# A helical minibinder against tartronate semialdehyde reductase

Target, bacterial tartronate semialdehyde reductase (possibly a single domain): MGGDKAIFDKYYDLMKAMAGSVVHTGEIGAGNVTKLANQVIVALNIAAMSEALTLATKAGVNPDLVYQAIRGGLAGSTVLDAKAPMVMDRNFKPGFRIDLHIKDLANALDTSHGVGAQLPLTAAVMEMMQALRADGLGTADHSALACYYEKLAKVEVTR

Starting binder, 80 residues: GKSQRRSMKRMFKIMRDYLLRRLERYLKAKGASEKERKKEVKEFKDFLDNHFKRVLKIFENDEDDDEVMDFYDKMLEFMF

The predicted pose of the binder on its target:
């Protein structure tokens, strides 16, 4: 374990260098806004996935068959491929924690207020994540957002 | 369980492939030769594959390894 420090430091430095090259696309503020836009899209994609698979499950359709059918089309995304299997397998080990995603969405909403952009869907997803944190799921992977929808619909999205 | 293992491996593969694509683009932008890029990408892939195996064992056995999990957390921050 301790012998890995040099390799971890090497690849941490490499990842920092890759991140630094992104900020050279503009002002430092431009790099931060890019991160916030990413976190908005990721959160909304998880919410869309959760809602859709909950709908399918409640309607009596196997959510894995739905996932397989739609993943190659316009509904597909890296988020869908990374997170739909986690939800269906009831695997909410992080991944990316709900606590951390809440922080990023709060920053996105603060920025939107400062520049006069409206993010109504982000605000709704933020409240859903806050409800899950209140239920004790703050340290769960952000795909646990599905649990918000499952609680209301009284089904579990499983395969 | 076993289904959780499958979905975790799927997520790891997606994360790995993303990081490798980012590295390839970065090295190309810096002017690295094709041979240099192939070598660096393969070394990073081998490192990531080994690291993800260790993370999986930590999750499966409910273990704690601060260095392994610290690097995992840093990768997650980089993914966004």

The site had two main parts. One was a largely hydrophobic helical surface that included the target's Phe8, Tyr11, Tyr12, Met15 and Met18, covered by side chains from all three binder helices. The other was a more polar helix and loop running from the target's Asp81 to Phe96, which met the start of binder helix 1 and parts of helices 2 and 3.

All structures and binding effects described here were predicted by computation, and none was measured. Each mutant was made from the best design so far and compared with it.

## The hydrophobic surface and the loop around Gly95

Predicted engagement of the target by the Phe44Met mutant stayed about the same. Phe44, in binder helix 2, lay against the target's Tyr11, and methionine kept that contact, while the binder's Leu76 picked up the target's Phe96. A flexible hydrophobic chain apparently could stand in for the ring, but the substitution was not carried forward.

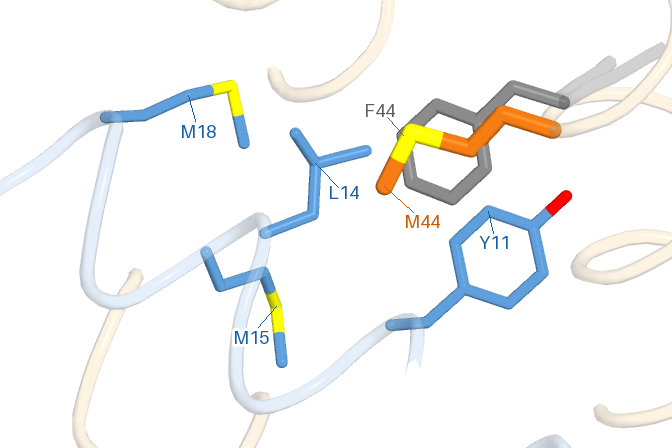
Phe44Met beside the target's Tyr11, Leu14, Met15 and Met18, with the old side chain gray, the new one orange and target residues blue. In every panel, a dashed line is a polar contact in that particular model; the text counts only contacts that most of the models share.

In terms of predicted binding, Ser7Met/Phe80Tyr made the binder inferior to the starting design. Ser7 in helix 1 had hydrogen-bonded to the target's Asp89 and Asn91, and the binder's last residue, Phe80, had rested on the target's Phe96. The mutant could not be placed reliably on the target. Losing the serine hydroxyl was a plausible cause, although the two substitutions were not separated.

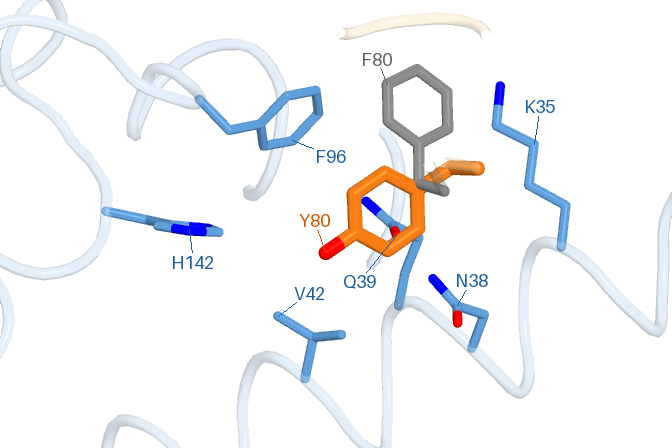
Phe80Tyr laid onto the earlier design's pose, near the target's Gln39, Val42, Phe96 and His142.

Expected affinity for Tyr72Asp was severely compromised. Tyr72 in binder helix 3 had leaned on the target's Pro94 and hydrogen-bonded to the backbone of Pro94 and Gly95. No dependable binding geometry emerged for the mutant. Aspartate probably fell short of the loop, and it put a charge where a ring had covered the proline.

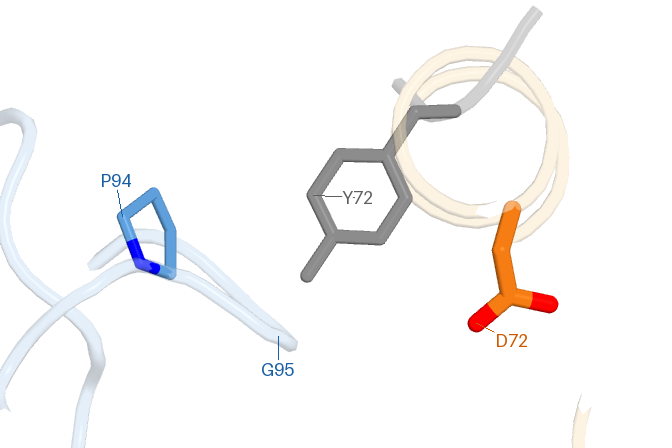
Tyr72Asp with the target's Pro94 and Gly95.

Computationally, the binder carrying Phe78Leu bound far less favorably than the starting design. Phe78, near the end of helix 3, had spanned the target's Met15, Met18 and Ala19. The mutant's position on the target was uncertain. Since leucine is also hydrophobic, the loss suggested that this patch needed the reach and flat face of the ring.

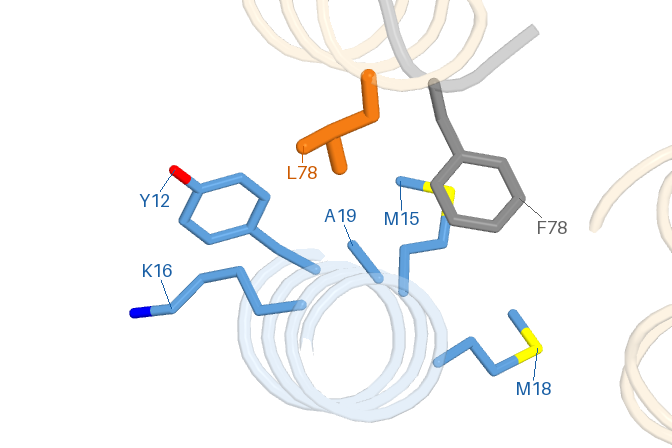
Phe78Leu laid onto the earlier design's pose, near the target's Met15, Met18 and Ala19.

Modelled engagement of the target waned with Phe44Trp. The binder's phenylalanine had touched the target's Tyr11, but the tryptophan complex was too uncertain for its contacts to be read. Given that methionine had been tolerated here, the larger double ring may have been too bulky for the space.

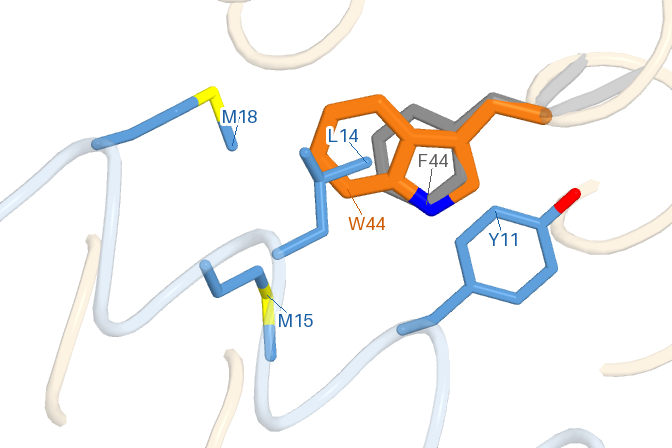
Phe44Trp laid onto the earlier design's pose, beside the target's Tyr11, Leu14, Met15 and Met18.

## The stretch from Asp81 to Lys93 and the interface edges

Gln4Leu was predicted to leave the binder inferior to the starting design. Gln4, early in helix 1, had hydrogen-bonded to the backbone of the target's Arg90 and, through its own backbone, to the target's Asn91. The mutant gave no trustworthy bound arrangement. A leucine side chain cannot form hydrogen bonds, which likely made it a poor partner for this polar loop.

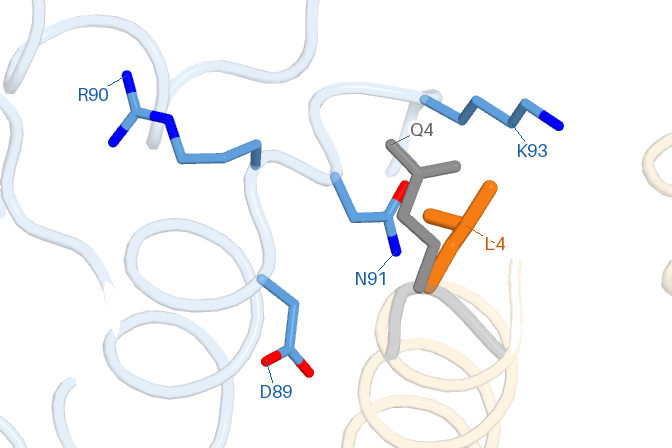
Gln4Leu laid onto the earlier design's pose, with the target's Asp89, Arg90, Asn91 and Lys93.

Predicted affinity for Met11Tyr was improved. Methionine in binder helix 1 had contacted the target's Met86 and Gly95, and tyrosine kept both while reaching the target's Lys83. Next to it, the binder's Arg10 gained a salt bridge with the target's Asp81. The ring probably filled the space between the target's helix and loop more fully, with a hydroxyl suited to the partly polar surroundings. This mutant became the best design so far.

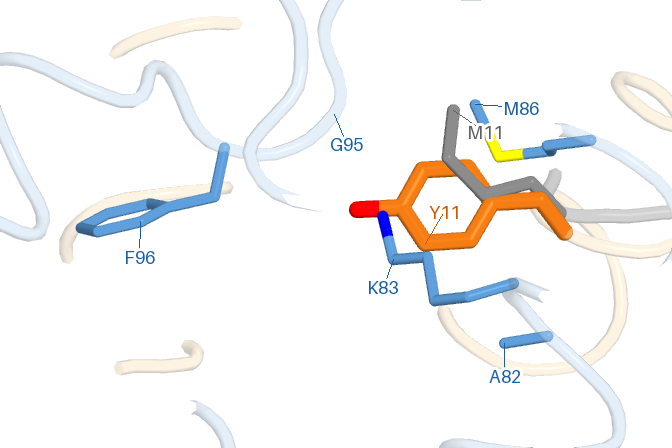
Met11Tyr among the target's Ala82, Lys83, Met86, Gly95 and Phe96.

In the calculations, the Phe59Glu/Phe80Tyr mutant bound much less favorably than the best design so far. Phe59 in binder helix 2 had lain against the target's Lys93, and the binder's Phe80 against the target's Gln39 and Phe96. Glutamate could in principle pair with the lysine, but no convincing complex appeared. Hydrophobic cover for the lysine's carbon chain may have mattered more, though Phe80Tyr could also have caused the loss.

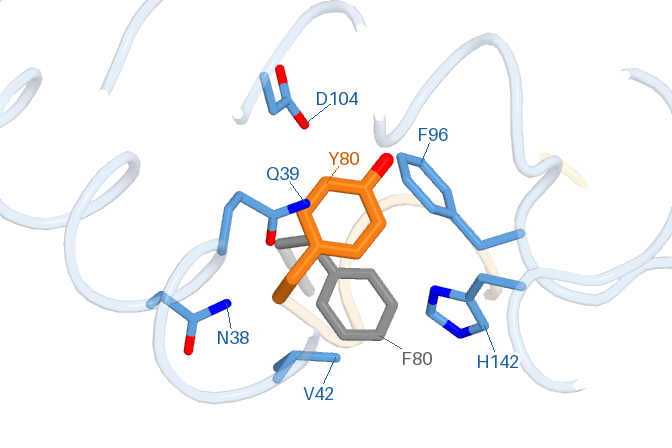
Phe80Tyr with the target's Asn38, Gln39, Val42, Phe96, Asp104 and His142.

Computed engagement by the Arg22Glu/Ala29Asp mutant waned sharply. Arg22 in binder helix 1 had only grazed the target's Met18 and Ala19, and glutamate still grazed Met18. Neither residue at binder position 29 made a lasting contact, so the contacts did not explain the result. The added negative charge may have disturbed the binder's own helices or its overall attraction to the target.

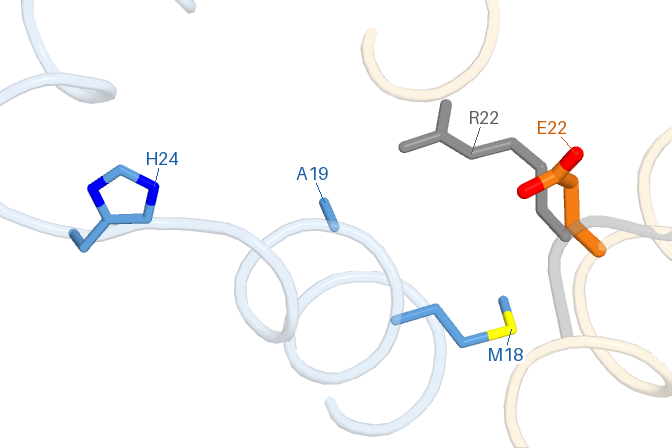
Arg22Glu near the target's Met18, Ala19 and His24.

For binding the target, Arg10Asn/Phe59Met was predicted to be superior to the best design so far. The binder's Arg10 had made a hydrogen bond to the target's Tyr67 and a salt bridge with Asp81, but sat close to the target's positively charged Arg71. Asparagine instead hydrogen-bonded to the Asp81 backbone. The binder's Met59 kept the contact with the target's Lys93, and its Phe80 reached the target's Asn38. Relief of charge repulsion was a reasonable explanation, although neither substitution was tested alone. Both were carried forward.

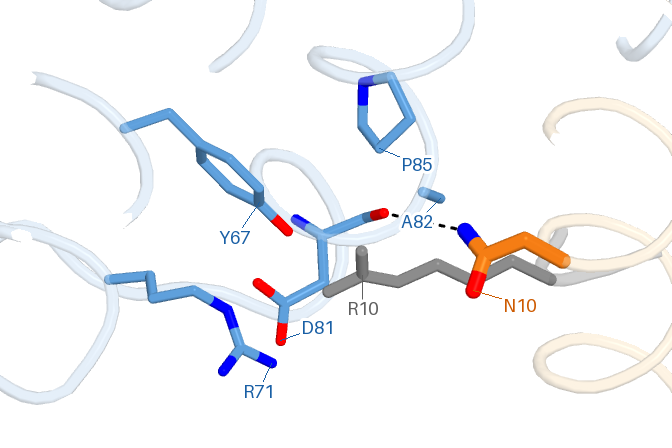
Arg10Asn with the target's Tyr67, Arg71, Asp81, Ala82 and Pro85.

Expected affinity for Arg22Gln/Leu76Asn was essentially unaltered. Binder position 22 stayed at the fringe of the interface. Leu76 in helix 3 had only brushed the target's Gly95, whereas asparagine settled against it and hydrogen-bonded to its backbone. Losses elsewhere, including the contact between the binder's Tyr11 and the target's Lys83, may have offset that gain. The result also suggested that position 22 did not require a positive charge. Neither substitution was kept.

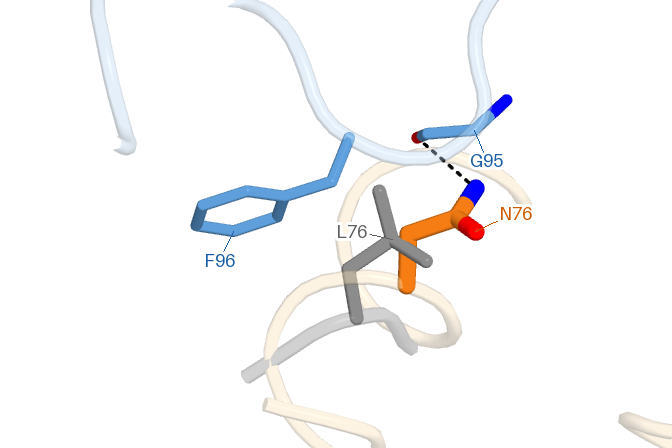
Leu76Asn beside the target's Gly95 and Phe96.

## Helix 3 and the binder's C-terminus

Computationally, the binder carrying Gln4Leu/Phe71Leu compared very unfavorably with the best design so far. Its Leu4 touched the target's Asn91 and Lys93 but lacked glutamine's hydrogen bonds to that loop. Phe71 in helix 3 had nestled among the target's Phe8, Tyr11, Tyr12 and Met15, and leucine no longer reached that Tyr11. Gln4Leu had already been unfavorable alone, so the share owed to the smaller side chain at position 71 was unclear.

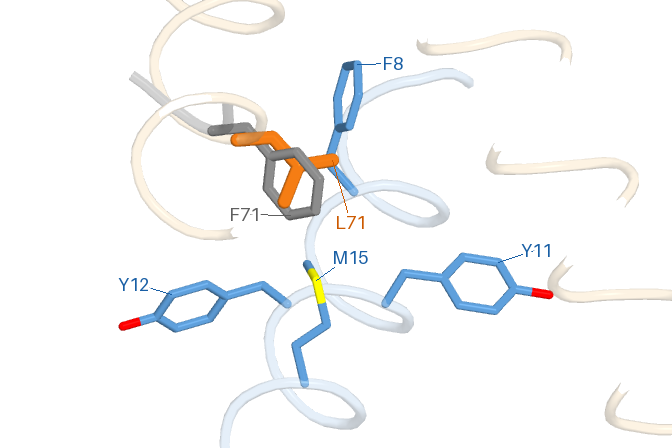
Phe71Leu among the target's Phe8, Tyr11, Tyr12 and Met15.

Predicted engagement fell steeply with Phe71Glu. Of the hydrophobic target residues around the original ring, glutamate retained only Phe8. Distant contacts shifted too, with the binder's Ser3 and Gln4 leaving the target's Asp89 and Arg90, respectively. Burying a carboxylate among nonpolar side chains is costly, and the binder appeared to change its seating in response.

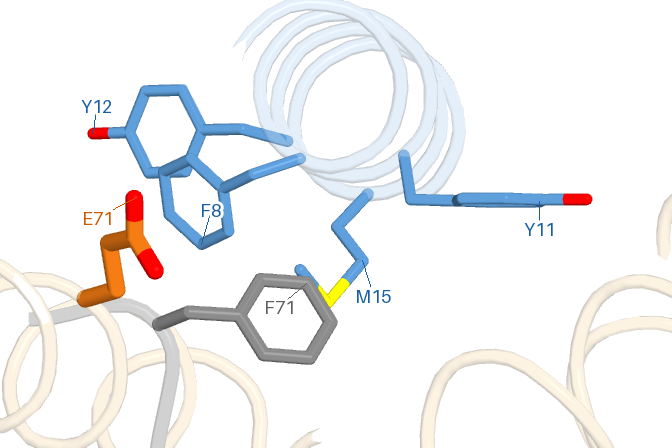
Phe71Glu with the target's Phe8, Tyr11, Tyr12 and Met15.

In terms of modelled binding, Tyr72Phe/Phe78Met was far inferior to the best design so far. Without its hydroxyl, binder residue 72 lost the hydrogen bonds to the backbone of the target's Pro94 and Gly95 and scarcely met either. The binder's Met78 kept the target's Tyr12 and Met15 but gave up Lys16 and Ala19. New salt bridges from the binder's Glu40 and Glu43 to the target's Lys10 evidently did not compensate. Either substitution could have been responsible, as both positions had been sensitive to earlier changes.

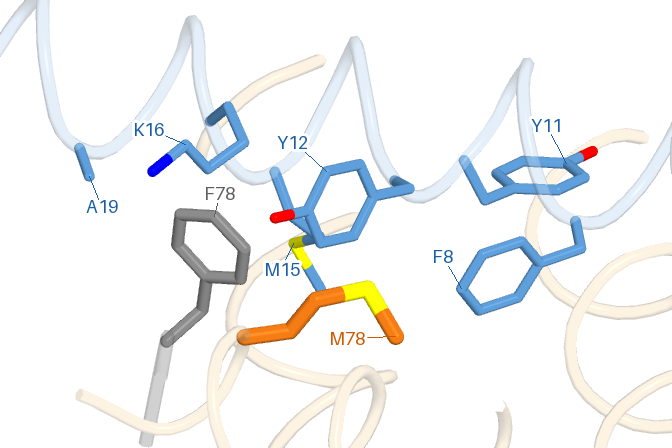
Phe78Met near the target's Tyr12, Met15, Lys16 and Ala19.

Computed affinity for Ser7Ile/Phe80Tyr was heavily compromised. The binder's Ile7 still lay against the target's Pro85, Met86 and Asp89 but lacked serine's hydrogen bonds to Asp89 and Asn91. The binder's terminal ring moved from the target's Thr34, Lys35 and Asn38 to Gln39, Val42, Phe96 and His142. Loss of the small hydroxyl-bearing side chain fitted both outcomes at position 7, but Phe80Tyr was present each time, so the cause remained open.

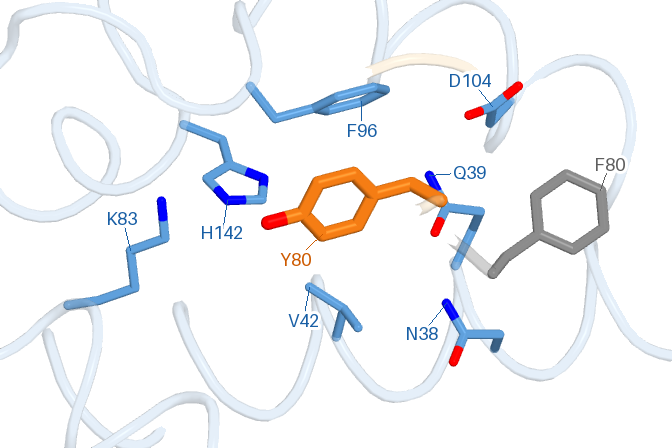
Phe80Tyr, with the old binder laid onto the new pose, near the target's Gln39, Val42, Phe96 and His142.

The binder carrying Arg25Ile/Met75Ile was computed to bind more favorably than the best design so far. Position 25 in helix 1 had no consistent target contact before or after, and isoleucine at position 75 in helix 3 met the target's Met15 as methionine had. Elsewhere, the binder's Glu43 gained a salt bridge with the target's Lys10, and its Phe80 traded the target's Asn38 for Val42 and His142. A less flexible side chain may have steadied the packing, but the direct contacts did not explain the gain. Both substitutions were kept.

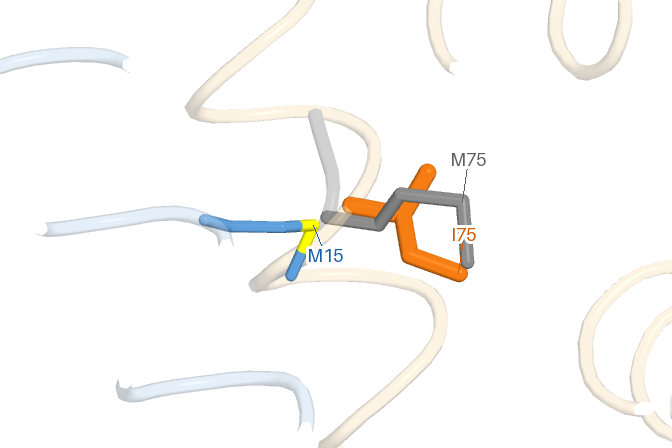
Met75Ile against the target's Met15.

## The whole interface

The best design overall carried Arg10Asn/Met11Tyr/Arg25Ile/Phe59Met/Met75Ile. It was predicted to bind far better than the starting design, and its interface was modelled with confidence.

Final binder: GKSQRRSMKNYFKIMRDYLLRRLEIYLKAKGASEKERKKEVKEFKDFLDNHFKRVLKIMENDEDDDEVMDFYDKILEFMF

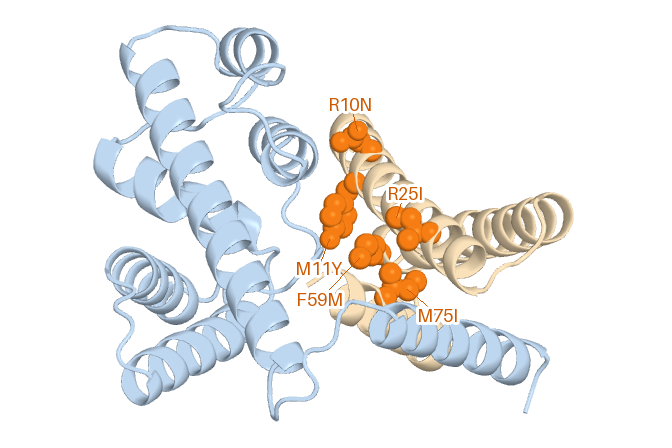
The final complex, with the target pale blue, the binder pale orange and the side chains that differ from the start shown as orange spheres.

On the target's hydrophobic surface, the predictions favored phenylalanine at binder positions 71 and 78, with phenylalanine or methionine at 44 and a nonpolar residue such as isoleucine at 75. Along the target's Asp81 to Gly95, they favored binder side chains able to hydrogen-bond, particularly to exposed backbone: Gln4, Tyr72 and, on evidence from paired substitutions only, Ser7 and Asn10. Tyrosine at binder position 11 was the one gain traced to a single substitution, and position 59 appeared to suit a hydrophobic chain against the target's Lys93.

The predictions disfavored acidic residues at binder positions 71 and 72, leucine at 4 or 78, and tryptophan at 44. With less certainty, they also argued against added negative charge at 22, 29 or 59, a positive charge beside the target's Arg71, and tyrosine in place of the binder's terminal Phe80.